The target is a co-chaperone DjlA N-terminal domain-containing protein from Myxococcia.

Target sequence: MINIRRATIFRLRDRLKETGARPSIVVASGDSVLARAGILPPEEAAAVQSIEPVLEMMFLMMAADGTLSEEERVVIRGAVRELTEGFVRSATINAMLTGYEEHLARDGQEARLDSIVATLGDDAPGAESAFILAAAVAFADEKIEDAENELLDTFAEKAGISEERANQLLDELEQDWKTES

Starting nanobody, numbered sequentially along the chain: QVQLQESGGGLVQAGGSLRLSCAASGHTTLIRIMGWFRQAPGKEREFVGAIVRYDGRTSYADSVKDRFTISRDNAKNTVYLEMNNLKPEDTAVYYCAAMNVLFDSWDDEELYNYWGQGTQVTVSS

A model of the two together, with the target as the first chain:
Amino acid sequence: MINIRRATIFRLRDRLKETGARPSIVVASGDSVLARAGILPPEEAAAVQSIEPVLEMMFLMMAADGTLSEEERVVIRGAVRELTEGFVRSATINAMLTGYEEHLARDGQEARLDSIVATLGDDAPGAESAFILAAAVAFADEKIEDAENELLDTFAEKAGISEERANQLLDELEQDWKTES
Amino acid sequence: QVQLQESGGGLVQAGGSLRLSCAASGHTTLIRIMGWFRQAPGKEREFVGAIVRYDGRTSYADSVKDRFTISRDNAKNTVYLEMNNLKPEDTAVYYCAAMNVLFDSWDDEELYNYWGQGTQVTVSS
Repeated sequence: MINIRRATIFRLRDRLKETGARPSIVVASGDSVLARAGILPPEEAAAVQSIEPVLEMMFLMMAADGTLSEEERVVIRGAVRELTEGFVRSATINAMLTGYEEHLARDGQEARLDSIVATLGDDAPGAESAFILAAAVAFADEKIEDAENELLDTFAEKAGISEERANQLLDELEQDWKTES
Repeated sequence: QVQLQESGGGLVQAGGSLRLSCAASGHTTLIRIMGWFRQAPGKEREFVGAIVRYDGRTSYADSVKDRFTISRDNAKNTVYLEMNNLKPEDTAVYYCAAMNVLFDSWDDEELYNYWGQGTQVTVSS
């Protein structure tokens, strides 16, 4: 069972609040994962915009064969609701995850990773949040599998997270794990 | 993918010295610990020592403490095992291994994700 530590969640939430404005992927792409979610209240729409690239990164880490089990969806929904203080409904999260599955099947992992990095732009706090959340998902078994390692390493390179900075972030994650164990 | 390649093994007389190298290639950003294990014929693989890639902290098995030194060259993604005052009981296949999390159990081989193919060290009397 994937278990993201509470201190890690709080740290990520703070980083997400530091995120600057980003272009809406809905307007730019014309193929938004939010299309199935219907009309979003303004507060939910804002929260979705702040977490969207982070959520897709978490999806890529967990979707071993391009799909998610119901158990994995429960974990993701829990994490997102904590990160957004409940402003993103479960139905919206499910719609986004289904869209990510379809986009992954259509475009392949590298293209989706490029899309995440493009959406983040020069938003360093957002990129670091995506890295930490993805690492926290992989960290749950005290061992990062090879596929997860490749994805994290490739993301850090594309997002401009140096080896030194990546190690600092991993140190913080490990410390959070130790203090709550 | 991460690949580890050991080199530097060979035959040496008791009391001699030998330096092993382990070069890491591929997706190495998250590799936190690199370690050395050895397996003598008919014995279980045992921990020799390890180094934290990022900050250089080391740990050694008691049997090799004071004789073996682990160092790193991060520019080359390489770690070294300098073995001095070698004894016939040091004869083994030496394996490089890497771990992508930082836990206190550096000697637990089940925590190491990546392994090299090994290099033979033979110490003659």

All structures and binding outcomes here are predicted by computation rather than measured in a laboratory.

Trial 1. If we make Tyr54Ser in CDR2 of the starting binder, our first reference, do we lose predicted affinity?

Prediction: Yes, affinity falls. Tyr54 rests against target Asn167, whereas the smaller serine hydrogen-bonds to target Asp171. Elsewhere, binder Glu110 and Asn113 lose their hydrogen bonds to target Lys143 and Ile144, losses that may outweigh the new bond. The starting design remains the reference.

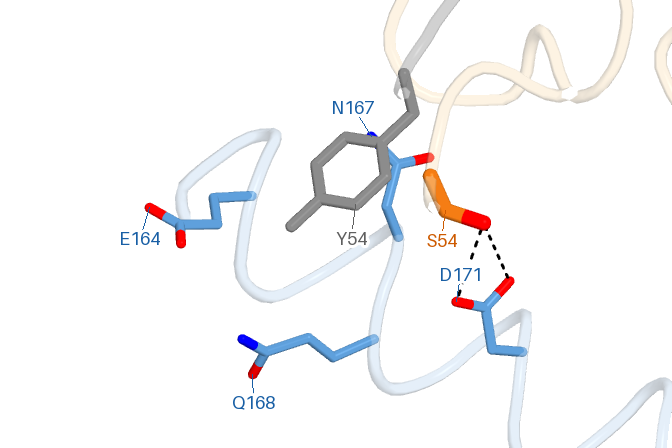
Tyr54Ser, with the old side chain in gray, the new one in orange, and target Glu164, Asn167, Gln168 and Asp171 in blue. The close-ups each come from a single predicted structure, whose polar contacts are dashed; some don't hold up in repeat predictions, and the text doesn't count them.

Trial 2. Does combining Thr29Ile, Val52Lys, Tyr54Ser and Phe103Gly weaken the modelled interaction between binder and target?

Prediction: No, the interaction tightens. In CDR1, Ile29 gives up threonine's hydrogen bond to target Asp153 but reaches the target's nonpolar Phe131, Leu152 and Ala166. In CDR2, where valine has no lasting contact, Lys52 forms salt bridges with target Asp171 and Glu174, and Ser54 hydrogen-bonds to that same aspartate. In CDR3, Gly103 trades the ring's packing against target Glu142 and Trp177 for a backbone hydrogen bond to Glu174. Nonpolar burial and complementary charge are both plausible benefits, though no single replacement can take the credit. All four carry forward as the new reference.

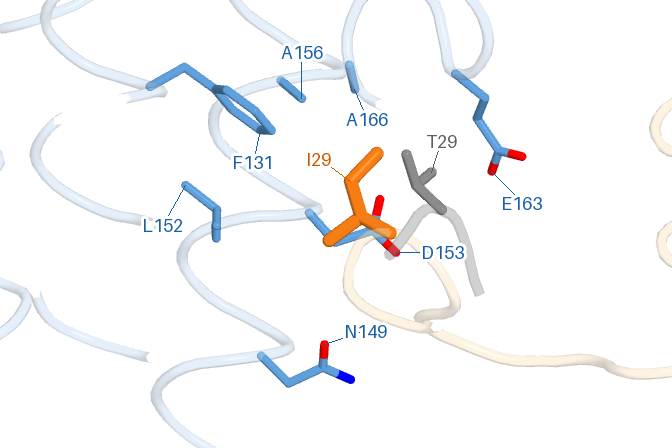
Thr29Ile among target Phe131, Leu152, Asp153, Glu163 and Ala166.

Trial 3. Does Arg53Leu with Leu102Ala raise, lower or preserve predicted binding?

Prediction: It lowers binding. Leucine at CDR2 position 53 cannot keep arginine's salt bridge to target Glu163. In CDR3, Leu102 lies against target Phe139, Glu174 and Trp177, while the short Ala102 offers only a backbone hydrogen bond to Glu174. The lost charge pair, the lost packing or both could be responsible, and the reference stands.

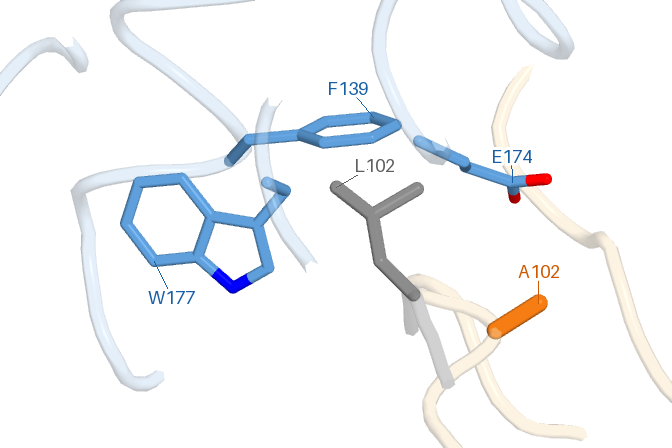
Leu102Ala beside target Phe139, Glu174 and Trp177.

Trial 4. If we make Lys52Val, Ser54Tyr, Gly103Phe and Asp104Glu, is affinity expected to drop?

Prediction: Yes, it drops sharply, and the reference is kept. The variant has no reliable placement on the target, so its contacts are unknown. Three replacements restore starting residues, removing among other things the lysine that pairs with target Asp171 and Glu174. The fourth lengthens the CDR3 acid that pairs with target Lys178. Their separate costs cannot be told apart.

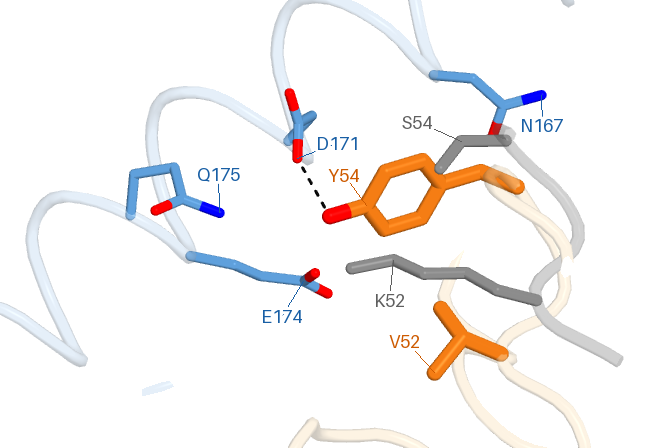
Ser54Tyr and Lys52Val with target Asn167, Asp171, Glu174 and Gln175.

Trial 5. Do Thr28Ile, Ile29Ser, Arg32Trp and Leu102Thr together weaken the computed interaction?

Prediction: Yes, they weaken it greatly, and none is retained. In the reference, binder Thr28 only grazes the target, but Ile29 and Leu102 cover nonpolar surface, and Arg32 in CDR1 pairs with target Asp171 and Glu174. Small polar side chains at 29 and 102 and an uncharged ring at 32 probably match these sites poorly, though there is no trustworthy model of the complex to check this against.

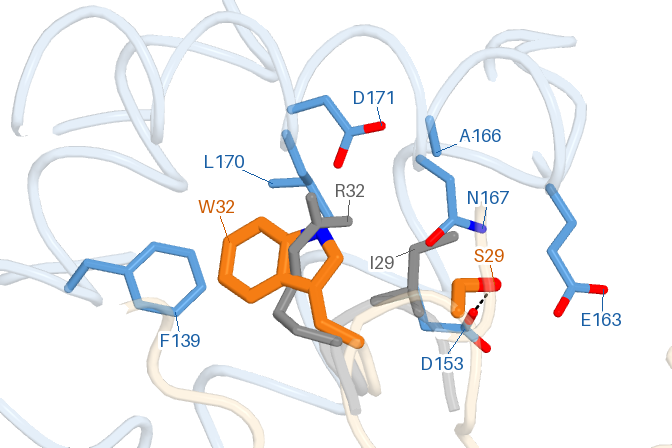
Ile29Ser and Arg32Trp with target Phe139, Asp153, Glu163, Leu170 and Asp171.

Trial 6. Is predicted binding raised, lowered or preserved by Lys52Asn alone?

Prediction: It is lowered by a wide margin. The shorter, neutral asparagine loses the salt bridges to target Asp171 and Glu174 and scarcely reaches the latter. Binder Arg53 also loses its pairing with target Glu163, and binder Leu30 its packing against target Leu170. Because this replacement is made alone, it argues that lysine's reach and charge matter beside this acidic helix. The reference keeps Lys52.

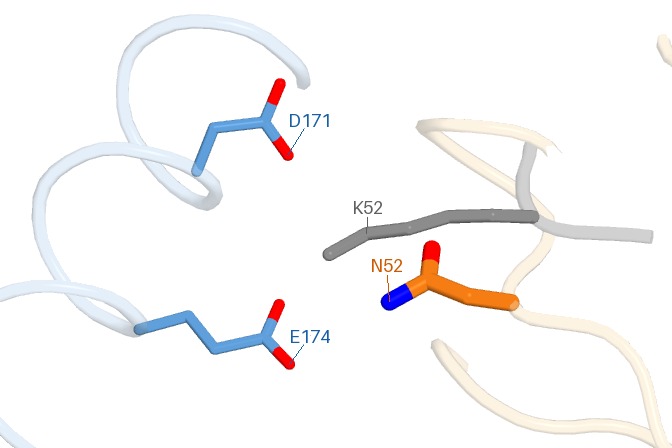
Lys52Asn beside target Asp171 and Glu174.

Trial 7. If we make Thr28Ser, Arg32His, Ser54Tyr and Tyr114Phe, do we lose modelled affinity?

Prediction: Yes, affinity falls steeply. Ser28 gains a hydrogen bond to target Asp153, and Tyr54 bonds to target Glu163 in place of serine's partner, Asp171. However, His32, shorter than arginine and mostly uncharged, loses the salt bridges to target Asp171 and Glu174, and Phe114 in CDR3 lacks the hydroxyl that bonds to target Asp146. The new bonds apparently fail to compensate, and the reference is unchanged.

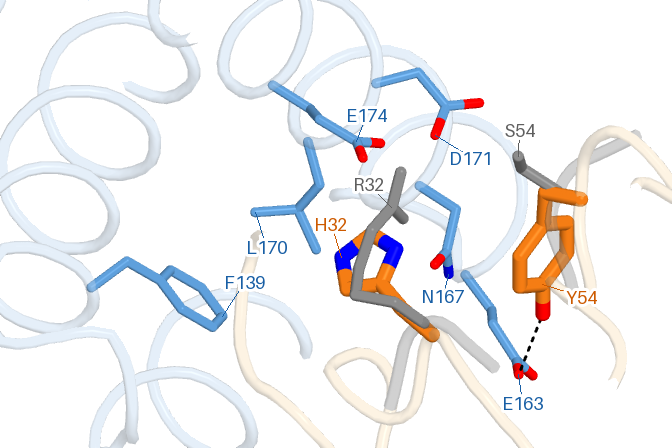
Arg32His and Ser54Tyr with target Glu163, Asn167, Leu170, Asp171 and Glu174.

Trial 8. Does the combination of Lys52Ser, Ser54Lys, Val101Leu and Leu102Phe weaken the predicted interaction?

Prediction: Yes, it weakens it severely. Ser52 has no stable contact, and Lys54 lies against target Asp171 without recreating the salt bridges of Lys52. In CDR3, Leu101 is as peripheral as the valine it replaces, while Phe102 adds target Leu173 to leucine's contacts. Given trial 6, losing Lys52 is a likely cause, and it could mask any benefit from the ring. The reference stays.

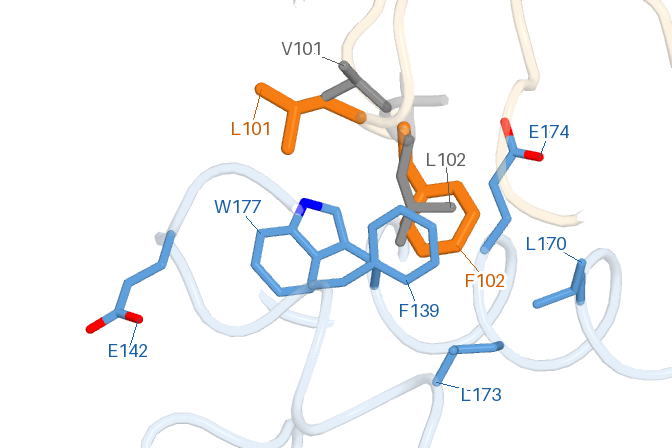
Leu102Phe and Val101Leu with target Phe139, Glu142, Leu173, Glu174 and Trp177.

Trial 9. Do Ile29Leu, Leu30Tyr, Asn100Gly and Leu102Arg together raise, lower or preserve computed binding?

Prediction: They lower it substantially. In CDR1, Leu29 loses touch with target Leu152 and Glu163, while Tyr30 hydrogen-bonds to the backbone of target Ala135 but gives up Phe139. In CDR3, Gly100 keeps little of asparagine's contact with target Ile144, and Arg102 retains target Trp177 but leaves Phe139 and Glu174. Poorer coverage of the nonpolar surface around target Phe139 may contribute. Nothing carries forward.

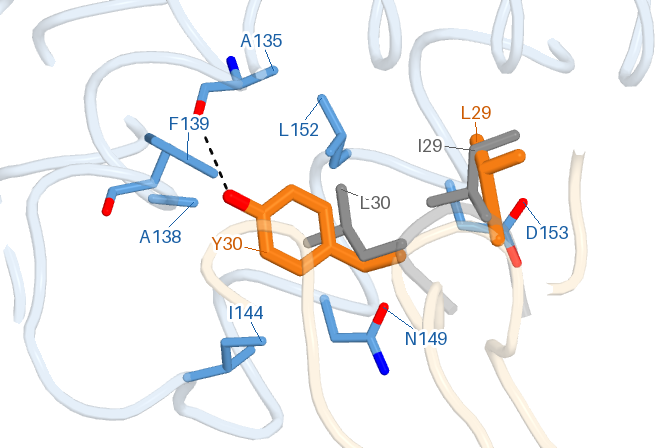
Leu30Tyr and Ile29Leu with target Ala135, Ala138, Phe139, Ile144 and Leu152.

Trial 10. If we make only Ile29Leu, do we lose predicted affinity?

Prediction: Yes, affinity declines. Leucine still meets target Phe131, Asp153 and Ala166, but no longer Leu152 or Glu163, and binder Gly103 loses its backbone hydrogen bond to target Glu174. Leucine and isoleucine are alike in size and hydrophobicity, so the different branching presumably alters the fit. Ile29 stays in the reference.

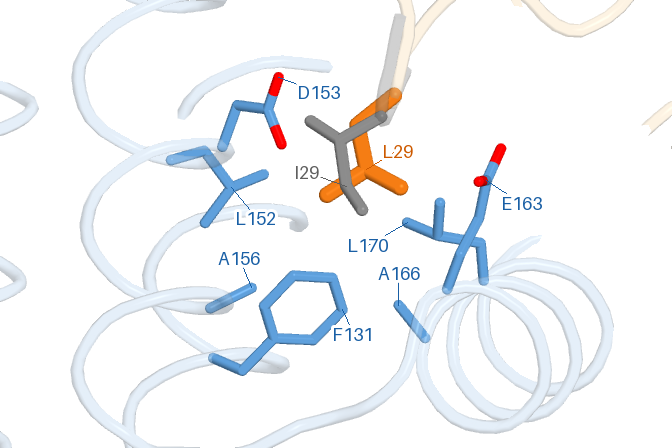
Ile29Leu among target Phe131, Leu152, Asp153, Glu163 and Ala166.

Trial 11. Does Ser54Glu weaken the modelled interaction?

Prediction: Yes, it weakens the interaction. Glutamate exchanges serine's hydrogen bond to target Asp171 for one to Gln175 and a salt bridge with Lys178, but it also sits near the like-charged target Glu174. Meanwhile, binder Asp104 loses its own bridge to target Lys178, and binder Gly103 its bond to Glu174. Repulsion and competition for the lysine could explain the decline. The reference keeps Ser54.

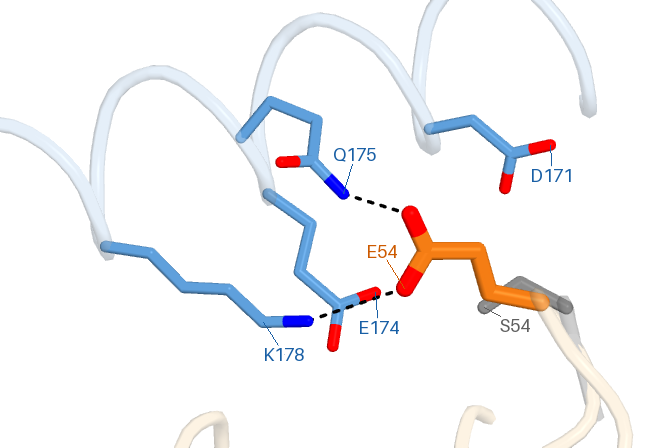
Ser54Glu with target Asp171, Glu174, Gln175 and Lys178, the old binder superimposed on the new pose.

Trial 12. Does Ile29Lys raise, lower or preserve expected binding?

Prediction: It raises binding. Lysine leaves isoleucine's nonpolar partners, runs along target Asp153, Ala156 and Glu163, and forms a salt bridge with target Glu157. Its backbone hydrogen-bonds to target Asp153 and Asn167, while binder Leu30 takes over contact with target Phe131. Lysine seems to suit this acidic rim because its carbon chain can pack while its tip pairs with a carboxylate. This variant becomes the reference.

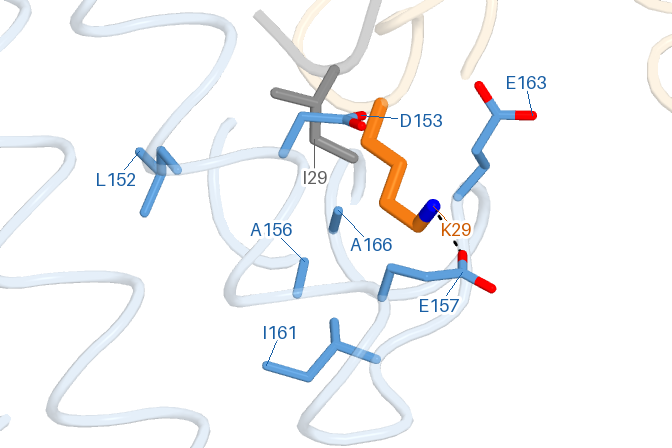
Ile29Lys among target Leu152, Asp153, Ala156, Glu157 and Glu163.

Trial 13. If we make Thr28Ser and Ile31Glu in CDR1, do we lose computed affinity?

Prediction: Yes, a great deal of it. Ser28 lacks threonine's hydrogen bonds to target Asp153 and Glu163. Whereas Ile31 just brushes target Asn167, Glu31 bonds to target Asn149, and binder His27 loses its hold on Asn149, Glu150 and Asp153. An added acid may unsettle CDR1 on this negative surface, at a cost that new CDR3 contacts with target Glu142 and Lys143 do not repay. Neither replacement is kept.

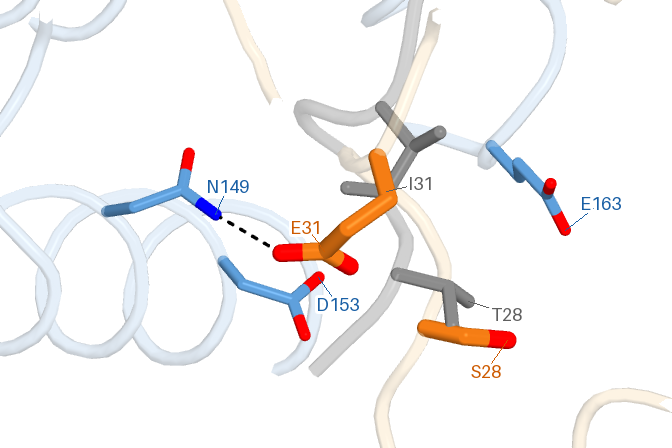
Thr28Ser and Ile31Glu with target Asn149, Asp153 and Glu163.

Trial 14. Is the predicted interaction weakened by His27Tyr, Asn100Ser, Asp104Arg and Asn113Asp?

Prediction: Yes, it is much weaker, and no dependable binding arrangement emerges. In the reference, binder His27 bonds to target Asn149 and Asp153, binder Asn100 touches target Phe139 and Ile144, and binder Asn113 bonds to the Ile144 backbone. Asp104Arg also reverses the charge facing target Lys178. Disruption at any of these sites could contribute, and the reference holds.

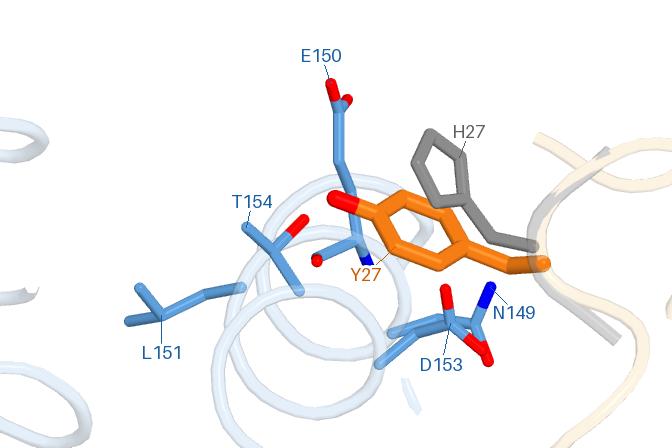
His27Tyr with target Asn149, Glu150, Asp153 and Thr154, the variant superimposed on the earlier design's pose.

Trial 15. Do Lys29Trp, Arg32Ser, Leu102Phe and Asn113Ser together raise, lower or preserve modelled binding?

Prediction: They lower it drastically. The CDR1 replacements remove the positive charges that pair with target Glu157, Asp171 and Glu174, a plausible source of the loss. The CDR3 replacements alter residues that meet target Phe139 and Ile144. The variant's position on the target is too uncertain for new contacts to settle the cause, and the reference remains.

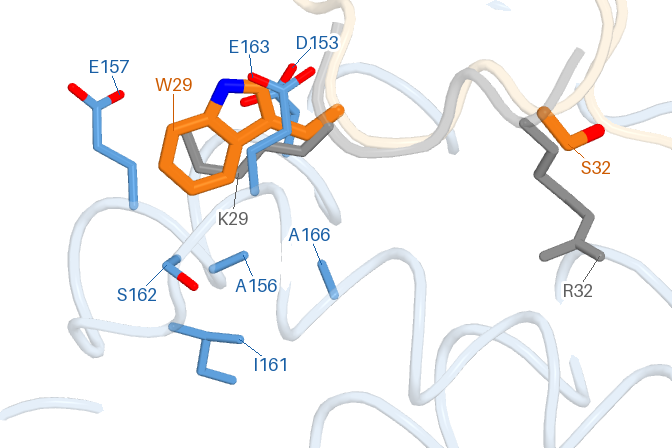
Lys29Trp and Arg32Ser with target Asp153, Ala156, Glu157, Glu163 and Ala166.

Trial 16. If we make Lys29Ser, Arg32Tyr, Arg53Lys and Leu102Thr, is affinity expected to fall?

Prediction: Yes, it falls heavily. Lys53 preserves the salt bridge to target Glu163. Ser29, however, bonds to target Asp153 without reaching Glu157, and Tyr32 offers target Asp171 and Glu174 hydrogen bonds instead of salt bridges. Thr102 loses leucine's packing against target Phe139 and Leu173. Neutral hydroxyl groups appear to be poor substitutes for the combined charge and nonpolar bulk. The reference is retained.

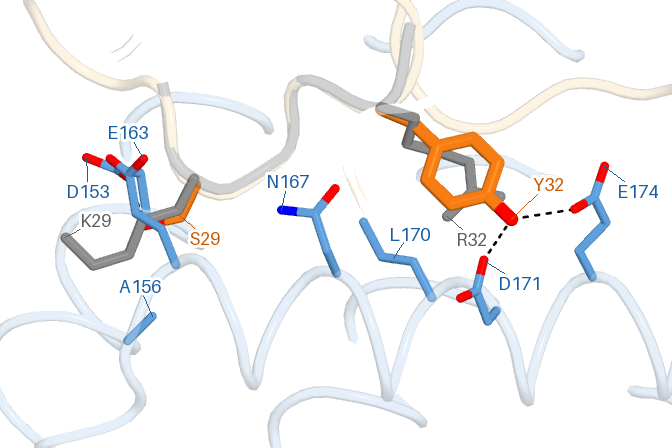
Lys29Ser and Arg32Tyr with target Asp153, Glu163, Leu170, Asp171 and Glu174.

Trial 17. Do Lys29Ile, Lys52Arg, Val101Leu and Ser105Asp weaken the computed interaction?

Prediction: Yes, by a large amount. Ile29 returns to target Phe131 and Leu152 but forfeits the bridge to Glu157, and neighboring binder His27 and Thr28 lose hydrogen bonds. Arg52 pairs with target Glu174 but not Asp171, and approaches the positive Lys178. Leu101 keeps target Glu142 but loses Lys143, while CDR3 position 105 has no regular partner before or after. Undoing the gain of trial 12 probably explains part of the loss. The reference stands.

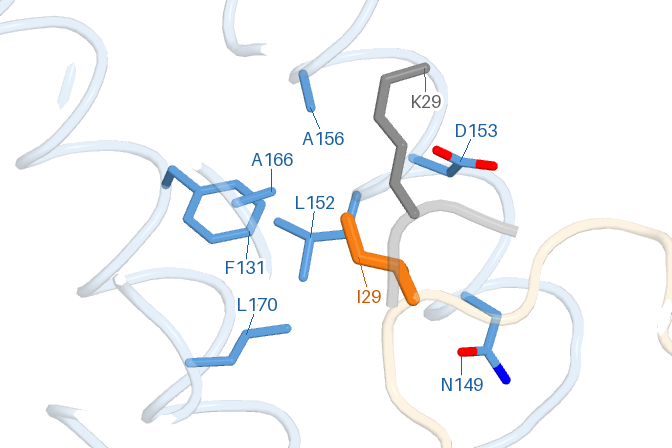
Lys29Ile among target Phe131, Leu152, Asp153, Ala156 and Ala166.

Trial 18. Does Leu102Phe with Asn113Ser raise, lower or preserve predicted binding?

Prediction: It raises binding, and both replacements enter the reference. Phe102 keeps leucine's contacts with target Phe139, Leu173 and Glu174 and adds Trp177. Ser113 loses asparagine's hydrogen bond to the backbone of target Ile144, and binder Lys52 loses its bridge to target Asp171. Fuller packing in an aromatic patch may outweigh those losses, although neither replacement is tested alone. The same pair appears in trial 15, suggesting that the CDR1 changes drive the decline there.

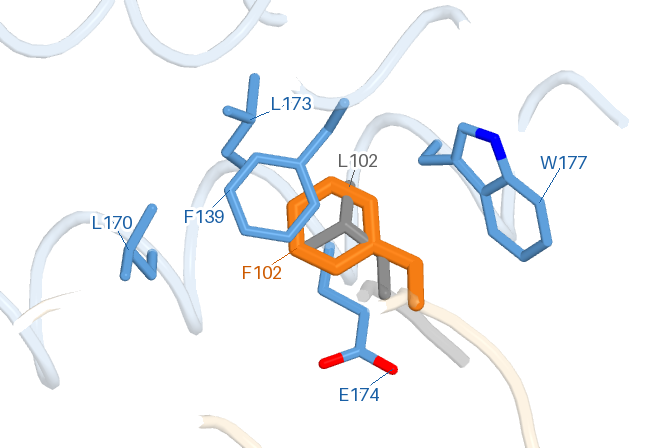
Leu102Phe among target Phe139, Leu170, Leu173, Glu174 and Trp177.

This reference is the best design overall and is predicted to bind far better than the start. It carries Thr29Lys, Val52Lys, Tyr54Ser, Leu102Phe, Phe103Gly and Asn113Ser.

Final sequence: QVQLQESGGGLVQAGGSLRLSCAASGHTKLIRIMGWFRQAPGKEREFVGAIKRSDGRTSYADSVKDRFTISRDNAKNTVYLEMNNLKPEDTAVYYCAAMNVFGDSWDDEELYSYWGQGTQVTVSS

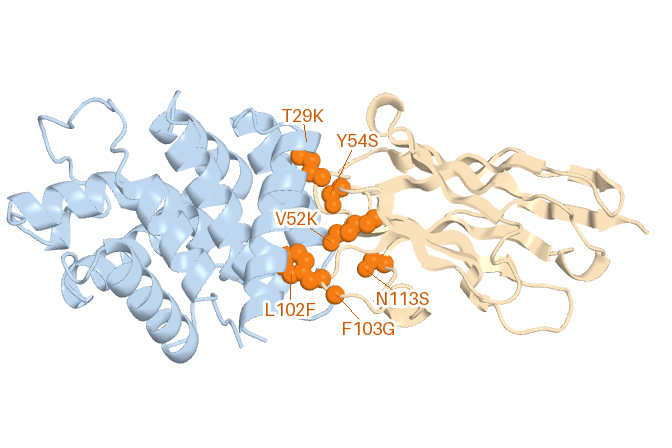
The whole final complex, with the target in pale blue, the binder in pale orange, and side chains that differ from the start as orange spheres.

Against this target, the predictions favor long, positive side chains facing the acidic helices: binder Lys29 at target Asp153 and Glu157, Arg32 at Asp171 and Glu174, Lys52 at Glu174, and Arg53 at Glu163. The two lysines have the clearest support, from single replacements. The predictions also favor nonpolar packing around target Phe139, with binder Leu30 reaching target Phe131 and Leu152, and a large hydrophobic residue such as Phe102 reaching target Leu173 and Trp177.

Binder His27, Thr28, Tyr114 and the Gly103 backbone supply hydrogen bonds, and binder Asp104 pairs with target Lys178. Binder Ser54 belongs to the best combination, although it lowers predicted affinity when introduced alone. The predictions disfavor designs that strip positive charge from binder positions 29, 32 or 52, add acids at 31 or 54, or put a small or charged residue at 102, with the caution that much of this evidence comes from replacements made together.